# Minibinder mutants against a STAS/SEC14 domain-containing protein

The target was a STAS/SEC14 domain-containing protein from Gammaproteobacteria.

Target sequence: MIESIPFPAGNVVGLRVDGRIGTEAYDAVRKTIDAKLATHDKLRIYVEVPAFDGMSAEAFFKDLKFGLKNWDRFEREAVVSDQSWVQNVLSVAAKLMPGVEVRSFAMAETEAAKEWICH

Starting binder: GEEEAAREILRMVREAAEQAAEELENGDDIESAFFKIFLLFLYARENGKLNKEIIEEAIEIFDEVEEKLSQ

Co-folded model of the target and the binder:
């Protein structure tokens, strides 16, 4: 499952990933992101990941293509997860995007992550 | 040279994408799918080979792999 978390700031996209990401759920989230990109040059991404168990191949490649087409449209990303492999993938992704400020947070640090992404 | 290196990177991208697609369709390791792709792009970037043309061709490869999945 992937779903939106509301934020008062218009340039912040909040997401929660809990389990498997299917294509339909991904497409719904992507419409929200696309709408915000129409009115903001750069976005900030906040994502909570209590569990990430899988992803449809279609959603996976859609996300890769989106990232490659829009890599310069993001300025900050906060990832909240206790899964070490998620943190490790984020470390590699951060090296690919030196213009993006990326931070990882433990699930116990959720409020700090929300404060950081809004500042 | 430069053209040979670019063709090799794109061949590796296609192979990694096809492997990732198969793994994801079988319900296998999502972690492996992410690392295959991200480490390959990081390798290309660190060797000065990640440019607009390579990115556009990688997107086309991802389109092709995705279309095969649609059956």
């Amino acid at each position: 499952m992937i779903e939106s978390i509301p934020f008062p700031a218009g340039n912040v996209v909040g997401l929660r990933v809990d389990g498997r990401i299917g294509t339909e759920a991904y497409d719904a989230v992507r419409k929200t992101i696309d709408a915000k990109l129409a009115t903001h040059d750069k976005l900030r991404i906040y994502v909570e990941v209590p569990a990430f168990d899988g992803m449809s191949a279609e959603a996976f490649f859609k996300d890769l293509k989106f990232g490659l087409k829009n890599w310069d449209r993001f300025e900050r990303e906060a990832v909240v997860s206790d899964q070490s492999w998620v943190q490790n993938v984020l470390s590699v992704a951060a090296k690919l995007m030196p213009g993006v400020e990326v931070r990882s947070f433990a699930m116990a640090e959720t409020e700090a992550a929300k404060e950081w992404i809004c500042h | 040279g430069e053209e040979e290196a670019a063709r090799e990177i794109l061949r590796m991208v296609r192979e990694a994408a096809e492997q990732a697609a198969e793994e994801l369709e079988n319900g296998d390791d999502i972690e492996s799918a992410f690392f295959k792709i991200f480490l390959l792009f990081l390798y290309a970037r660190e060797n000065g080979k990640l440019n607009k043309e390579i990115i556009e061709e990688a997107i086309e490869i991802f389109d092709e792999v995705e279309e095969k999945l649609s059956q």

None of these binders was made or tested, and all structures and binding effects are predictions.

## The central hydrophobic face

The first mutant was A20N+A21G+F38W. In the binder, Ala20 grazed target Phe60 and Phe61, Ala21 rested against Phe61, and Phe38 lay among target Leu64, Val89, Ala93 and Leu96. Placed in the starting design, the swaps shifted predicted binding very unfavorably, and no reliable complex emerged. Tryptophan may have been too bulky, and glycine may have loosened helix 1.

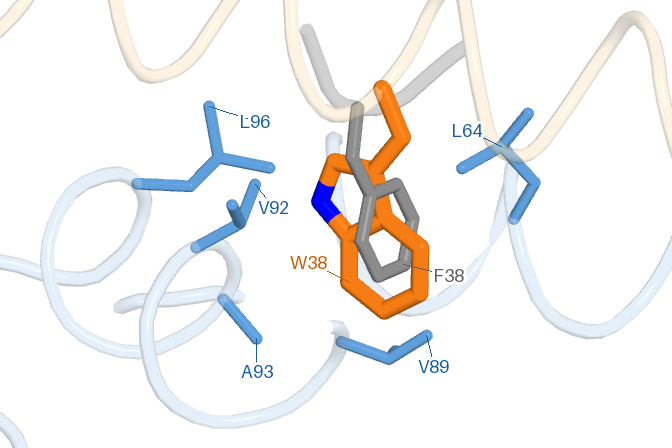
F38W beside target Leu64, Val89, Ala93 and Leu96, with the old side chain gray, the new one orange and target residues blue. In every panel, a dashed line is a polar contact in that particular model; the text follows the consensus of the predictions, so the two can differ.

E25D+A33L+F62I altered binder residues that touched target Ala57, Phe60, and the Phe61/Leu64/Lys65/Leu68 patch, respectively. What it produced was far weaker predicted binding. The binder's placement was uncertain, so contacts could not explain the result, though isoleucine plausibly covered less of that patch than a ring.

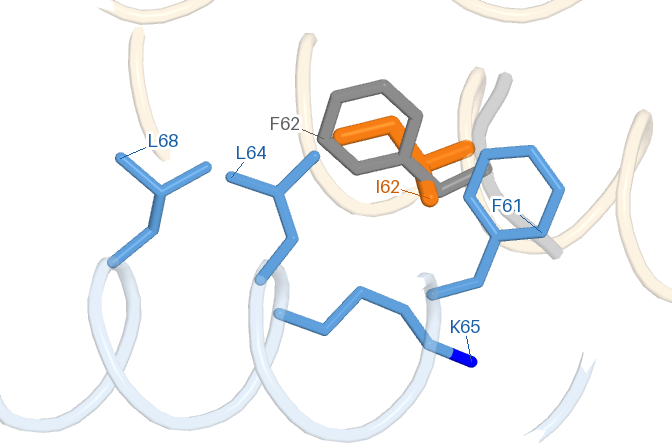
F62I with target Phe61, Leu64, Lys65 and Leu68.

F35L+F38L+V65E replaced binder Phe35, which met target Asn88, Val89 and Val92, along with Phe38 and Val65, the latter against target Phe61. The complex was predicted to bind more tightly than the starting one, and this mutant became the working design. Leu35 kept both target valines, Leu38 kept target Ala93 and Leu96, and Glu65 still touched Phe61. Binder Glu31 gained a hydrogen bond to target Asn88. Smaller side chains may have let helix 2 seat better, but no swap was tested alone.

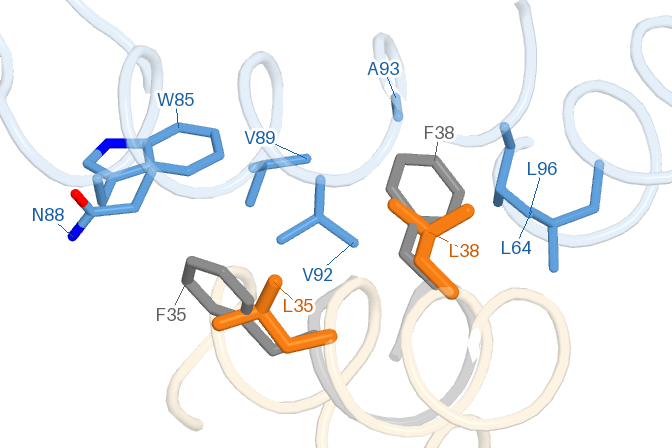
F38L and F35L with target Leu64, Asn88, Val89, Val92, Ala93 and Leu96.

## The helix ends and interface rim

In L42M+R45M+E66D, the binder's original Leu42 touched target Lys95 and Leu96, and Arg45 hydrogen-bonded to the Lys95 backbone. Glu66 formed a salt bridge with target Lys65, near Lys62 and the like-charged Glu58. Introduced into the working design, the swaps moved computed binding sharply in the unfavorable direction. Met42 added target Val92 and Asp66 kept the bridge, but Met45 only touched Leu96. Losing the hydrogen bond, which methionine's side chain cannot donate, may have contributed.

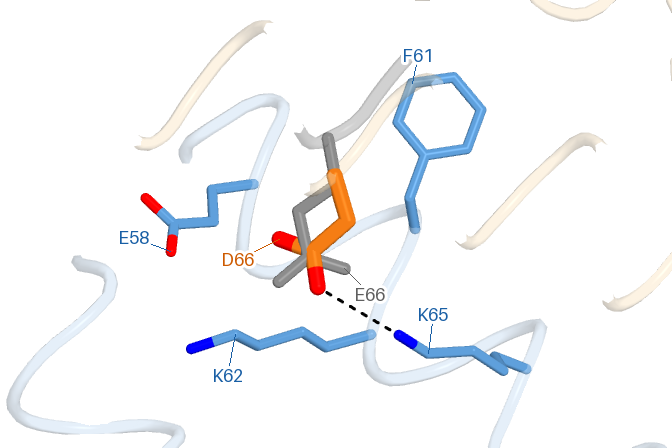
E66D with target Glu58, Phe61, Lys62 and Lys65.

A17V+E65P+L69I changed binder residues that all met target Phe61, with Leu69 also reaching Ala57 and Glu58. The result was much weaker predicted binding. Val17 added target Leu64, but Pro65 and Ile69 had no lasting contact. Proline, which lacks the backbone NH that a helix needs, probably distorted the end of helix 3.

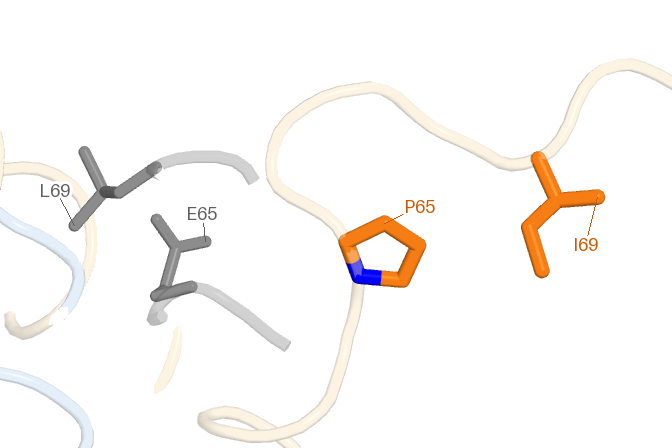
L69I and E65P, with the old binder laid onto the new pose and no target residue close enough to draw.

Next came L24I+E25F+E31I. Binder Leu24 lay against target Ala57 and Phe60, Glu25 hydrogen-bonded to the Ala57 backbone, and Glu31 touched target Trp85 while bonding to Asn88. The modelled complex bound far less tightly than the working design and had no dependable geometry. Neither replacement for glutamate could form side-chain hydrogen bonds, a possible cause.

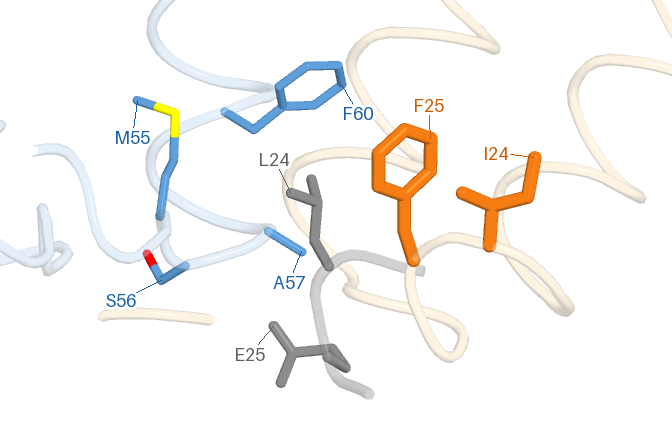
L24I and E25F, laid onto the earlier design's pose, with target Met55, Ser56, Ala57 and Phe60.

F34Q+L38Y+R45L replaced binder Phe34, which contacted target Met55, Phe60 and Val89, together with Leu38 (against target Ala93 and Leu96) and Arg45 (bonded to target Lys95). In the working design, these swaps were predicted to impair binding severely. Gln34 lost Met55, and Leu45 traded the hydrogen bond for contact with Leu96. Tyr38 additionally reached target Val89 and Val92, but any benefit was probably outweighed by placing polar groups against a nonpolar surface.

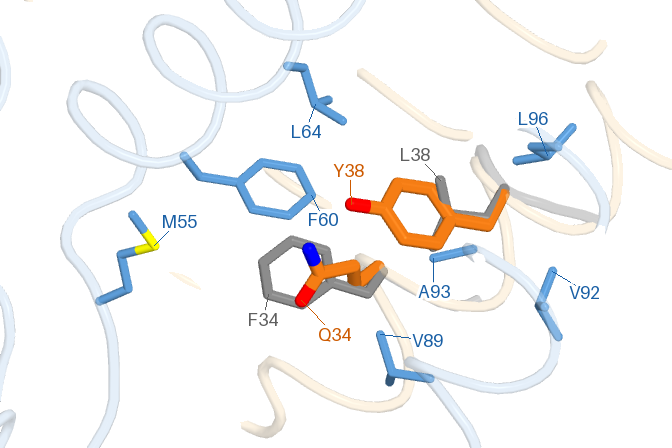
L38Y and F34Q with target Met55, Phe60, Leu64, Val89, Ala93 and Leu96.

## The surface around target Ala57, Phe60 and Phe61

In A21G+L24H+I30M, the binder gave up Ala21 (on target Phe61), Leu24 (on target Ala57 and Phe60) and Ile30 (among target Phe52, Gly54, Met55 and Trp85). What this yielded was far weaker computed binding. Gly21 only brushed the target, His24 disengaged, and Met30 moved to Ala57 and Phe60. The hydrogen bonds from binder Glu25 and Glu31 also disappeared, suggesting that this whole end had slipped.

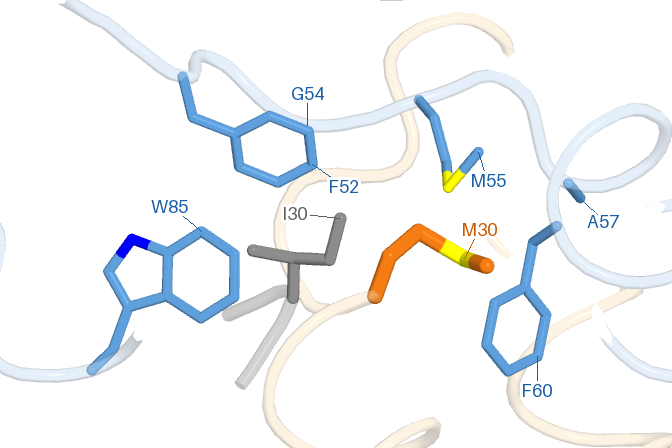
I30M with target Phe52, Gly54, Met55, Ala57, Phe60 and Trp85.

E31R+L42A+F62L altered binder residues at target Trp85/Asn88, Lys95/Leu96 and the patch from Phe61 to Leu68, respectively. The resulting complex was expected to bind much less tightly than the working design. Arg31 kept Trp85 but lost the Asn88 hydrogen bond, Ala42 hardly reached its partners, and Leu62 lost Leu68. The smaller side chains likely left hydrophobic surface uncovered.

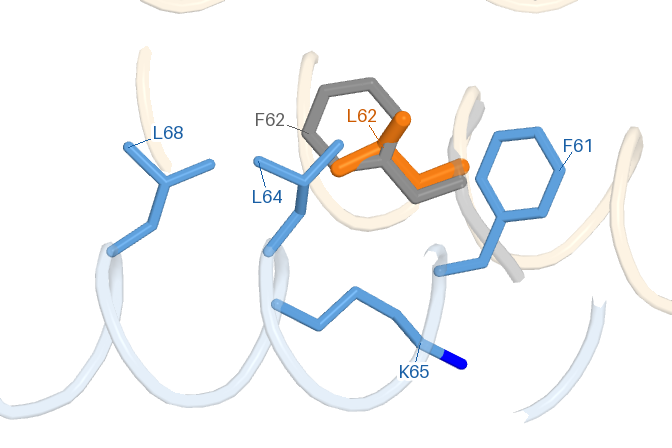
F62L with target Phe61, Leu64, Lys65 and Leu68.

E25K+F41I+D63Q involved binder Glu25, bonded to target Ala57; Phe41, against target Leu68 and Leu96; and Asp63, salt-bridged to target Lys65. Added to the working design, the swaps caused a large unfavorable shift in predicted binding. Lys25 left the interface, Ile41 kept both leucines, and Gln63 touched Lys65 without the bridge. Binder Leu38 also lost target Ala93. Removing negative charge near a lysine-rich target helix may have been costly.

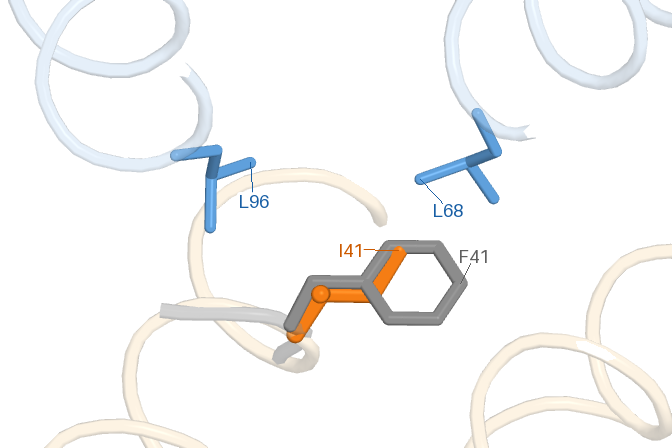
F41I with target Leu68 and Leu96.

A21G+E25A+F34Q removed the binder side chains facing target Phe61, Ala57 and Met55/Phe60/Val89, respectively. It gave far weaker modelled binding. Gly21 merely skimmed Phe61, Ala25 made no persistent contact, and Gln34 again lost Met55. Binder Arg45 lost its hydrogen bond too. Reduced nonpolar coverage was a plausible cause.

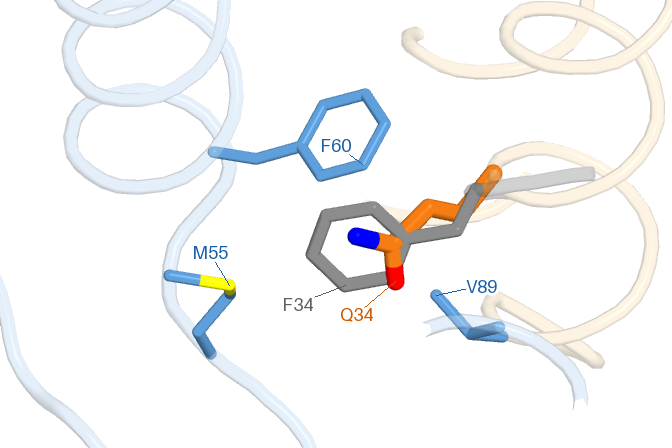
F34Q with target Met55, Phe60 and Val89.

In A21Y+E25D+E66R, the outgoing binder residues were Ala21 on target Phe61, Glu25 at target Ala57, and Glu66, paired with target Lys65. The complex was predicted to bind far less tightly than the working design. Tyr21 still met Phe61, but the shorter Asp25 fell out of contact. Arg66 touched target Glu58 and Lys62 while bringing positive charge near Lys65, probably turning an attraction into a repulsion.

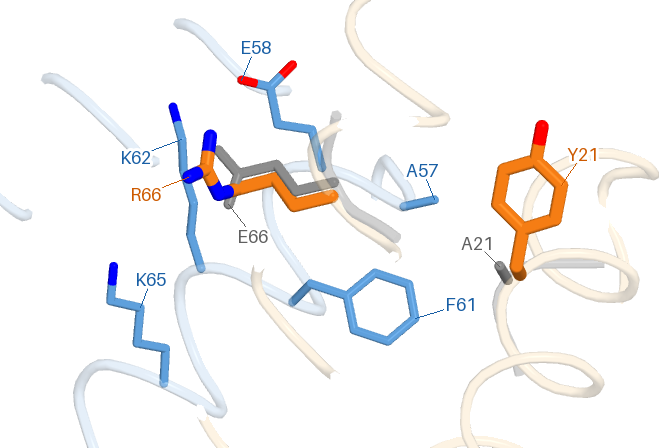
E66R and A21Y with target Ala57, Glu58, Phe61, Lys62 and Lys65.

## The end of helix 3 and outlying contacts

L39N+K68R+L69V changed binder Leu39, which touched target Val92; Lys68, which had no regular partner; and Leu69, on target Ala57, Glu58 and Phe61. Placed in the working design, the swaps shifted predicted binding favorably and were carried forward. Asn39 only grazed Val92, Arg68 remained free, and Val69 kept Ala57 and Glu58. Binder Phe34 gained target Leu64 and binder Ser70 gained Glu58, while binder Glu25 lost its Ala57 contacts. The smaller valine may have let the binder settle differently, although the contacts did not clearly explain the gain.

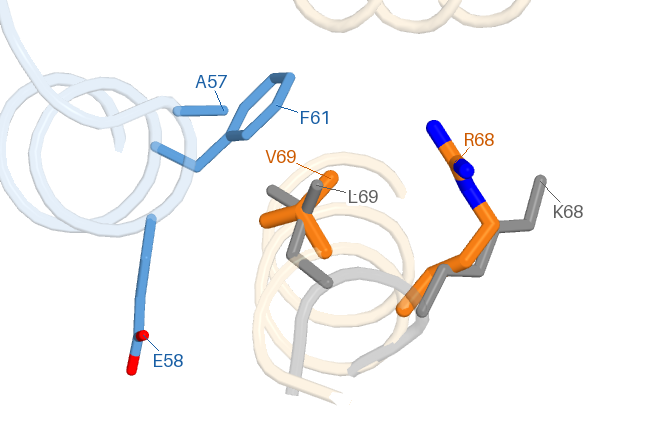
L69V and K68R with target Ala57, Glu58 and Phe61.

In I30V+E65V+S70Q, binder Ile30 had touched target Phe52, Met55, Phe60 and Trp85, Glu65 had met target Phe61, and Ser70 target Glu58. What followed was much weaker predicted binding than in the new working design. Val65 kept Phe61 and Gln70 hydrogen-bonded to Glu58, but Val30 lost Met55 and Phe60. Binder Glu66 also lost a salt bridge to target Lys62. Valine probably underfilled the site that Ile30 had occupied.

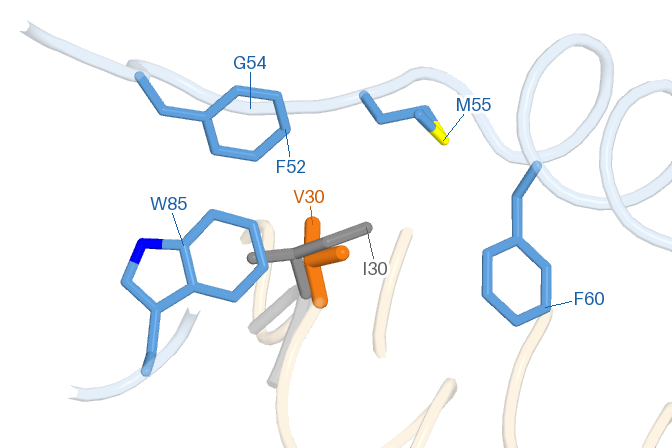
I30V with target Phe52, Gly54, Met55, Phe60 and Trp85.

N39K+I55K+V69I replaced binder Asn39 (near target Val92), Ile55 (on target Leu68) and Val69 (on target Ala57 and Glu58). The modelled complex bound less tightly than the working design. Lys39 contacted Val92, Lys55 kept Leu68 and added target Trp71, and Ile69 exchanged Glu58 for Phe61. Binder Ser70 also lost Glu58. The added positive charge may have been unwelcome near the target's lysines, but the contacts gave no clear cause.

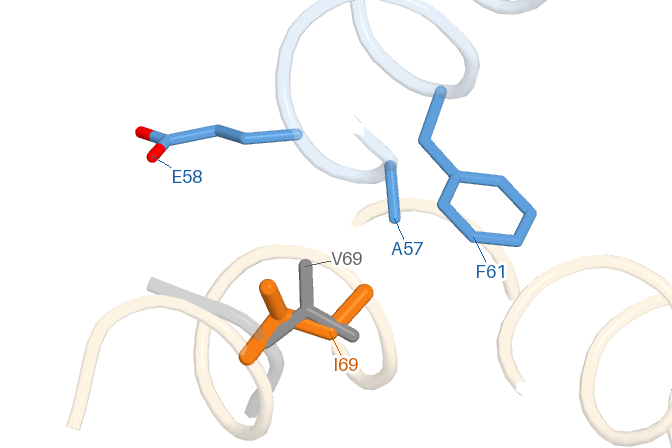
V69I with target Ala57, Glu58 and Phe61.

L42E+E65I+E66F replaced binder Leu42 at target Lys95 and Leu96, Glu65 at target Phe61, and Glu66, which bridged target Lys62 and Lys65. In the working design, the swaps shifted computed binding very unfavorably, and the binder could not be placed reliably. A charge against Leu96 and the removal of the salt bridges were both plausible causes.

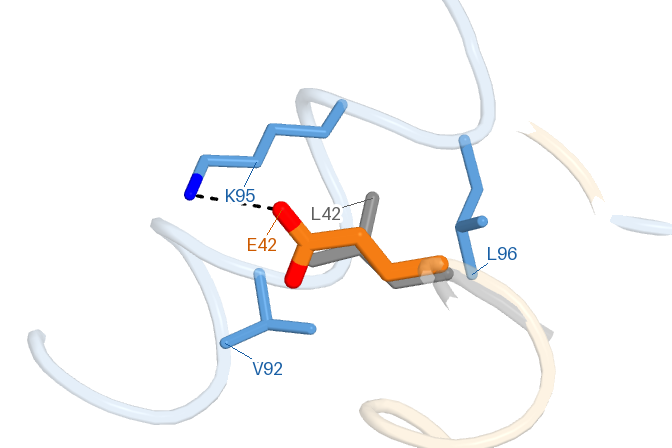
L42E with target Val92, Lys95 and Leu96.

## What the target wants from a binder

The best design combined F35L+F38L+V65E with L39N+K68R+L69V. It was predicted to bind far better than the starting design, with a confidently modelled interface.

Final binder: GEEEAAREILRMVREAAEQAAEELENGDDIESAFLKILNLFLYARENGKLNKEIIEEAIEIFDEEEERVSQ

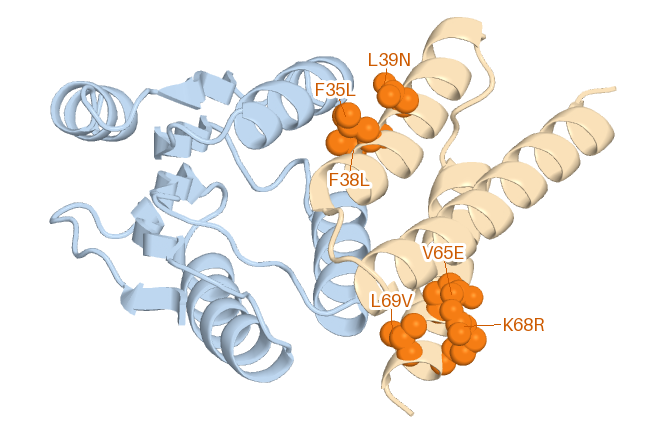
The final complex, with the target pale blue, the binder pale orange and side chains that differ from the start as orange spheres.

Because swaps were always made together, preferences at single positions remain inferences. The predictions favor a continuous nonpolar face on the binder. Ile30 fits among target Phe52, Met55, Phe60 and Trp85, and Phe34 covers target Phe60, Leu64 and Val89. Binder Phe41 and Phe62 cover the target's Leu68 region, with Phe62 extending to Phe61. Leucines at binder positions 35, 38 and 42 suit the target stretch from Val89 to Leu96. Near target Ala57 to Phe61, the favored binder residues are Ala21, Leu24 and Val69.

At the rim, the predictions favor acidic Asp63 and Glu66 facing the target's lysines, Glu31 bonding to target Asn88, and Arg45 bonding to the target Lys95 backbone. Every mutant that replaced binder Glu25 fared poorly, yet the best design lacked its hydrogen bond, so its role is unresolved.

The predictions argue against tryptophan or tyrosine at binder position 38, polar or smaller residues at the other core positions, glycine or proline within the contacting helices, and positive charge facing target Lys65. Additional contacts alone did not ensure tighter predicted binding.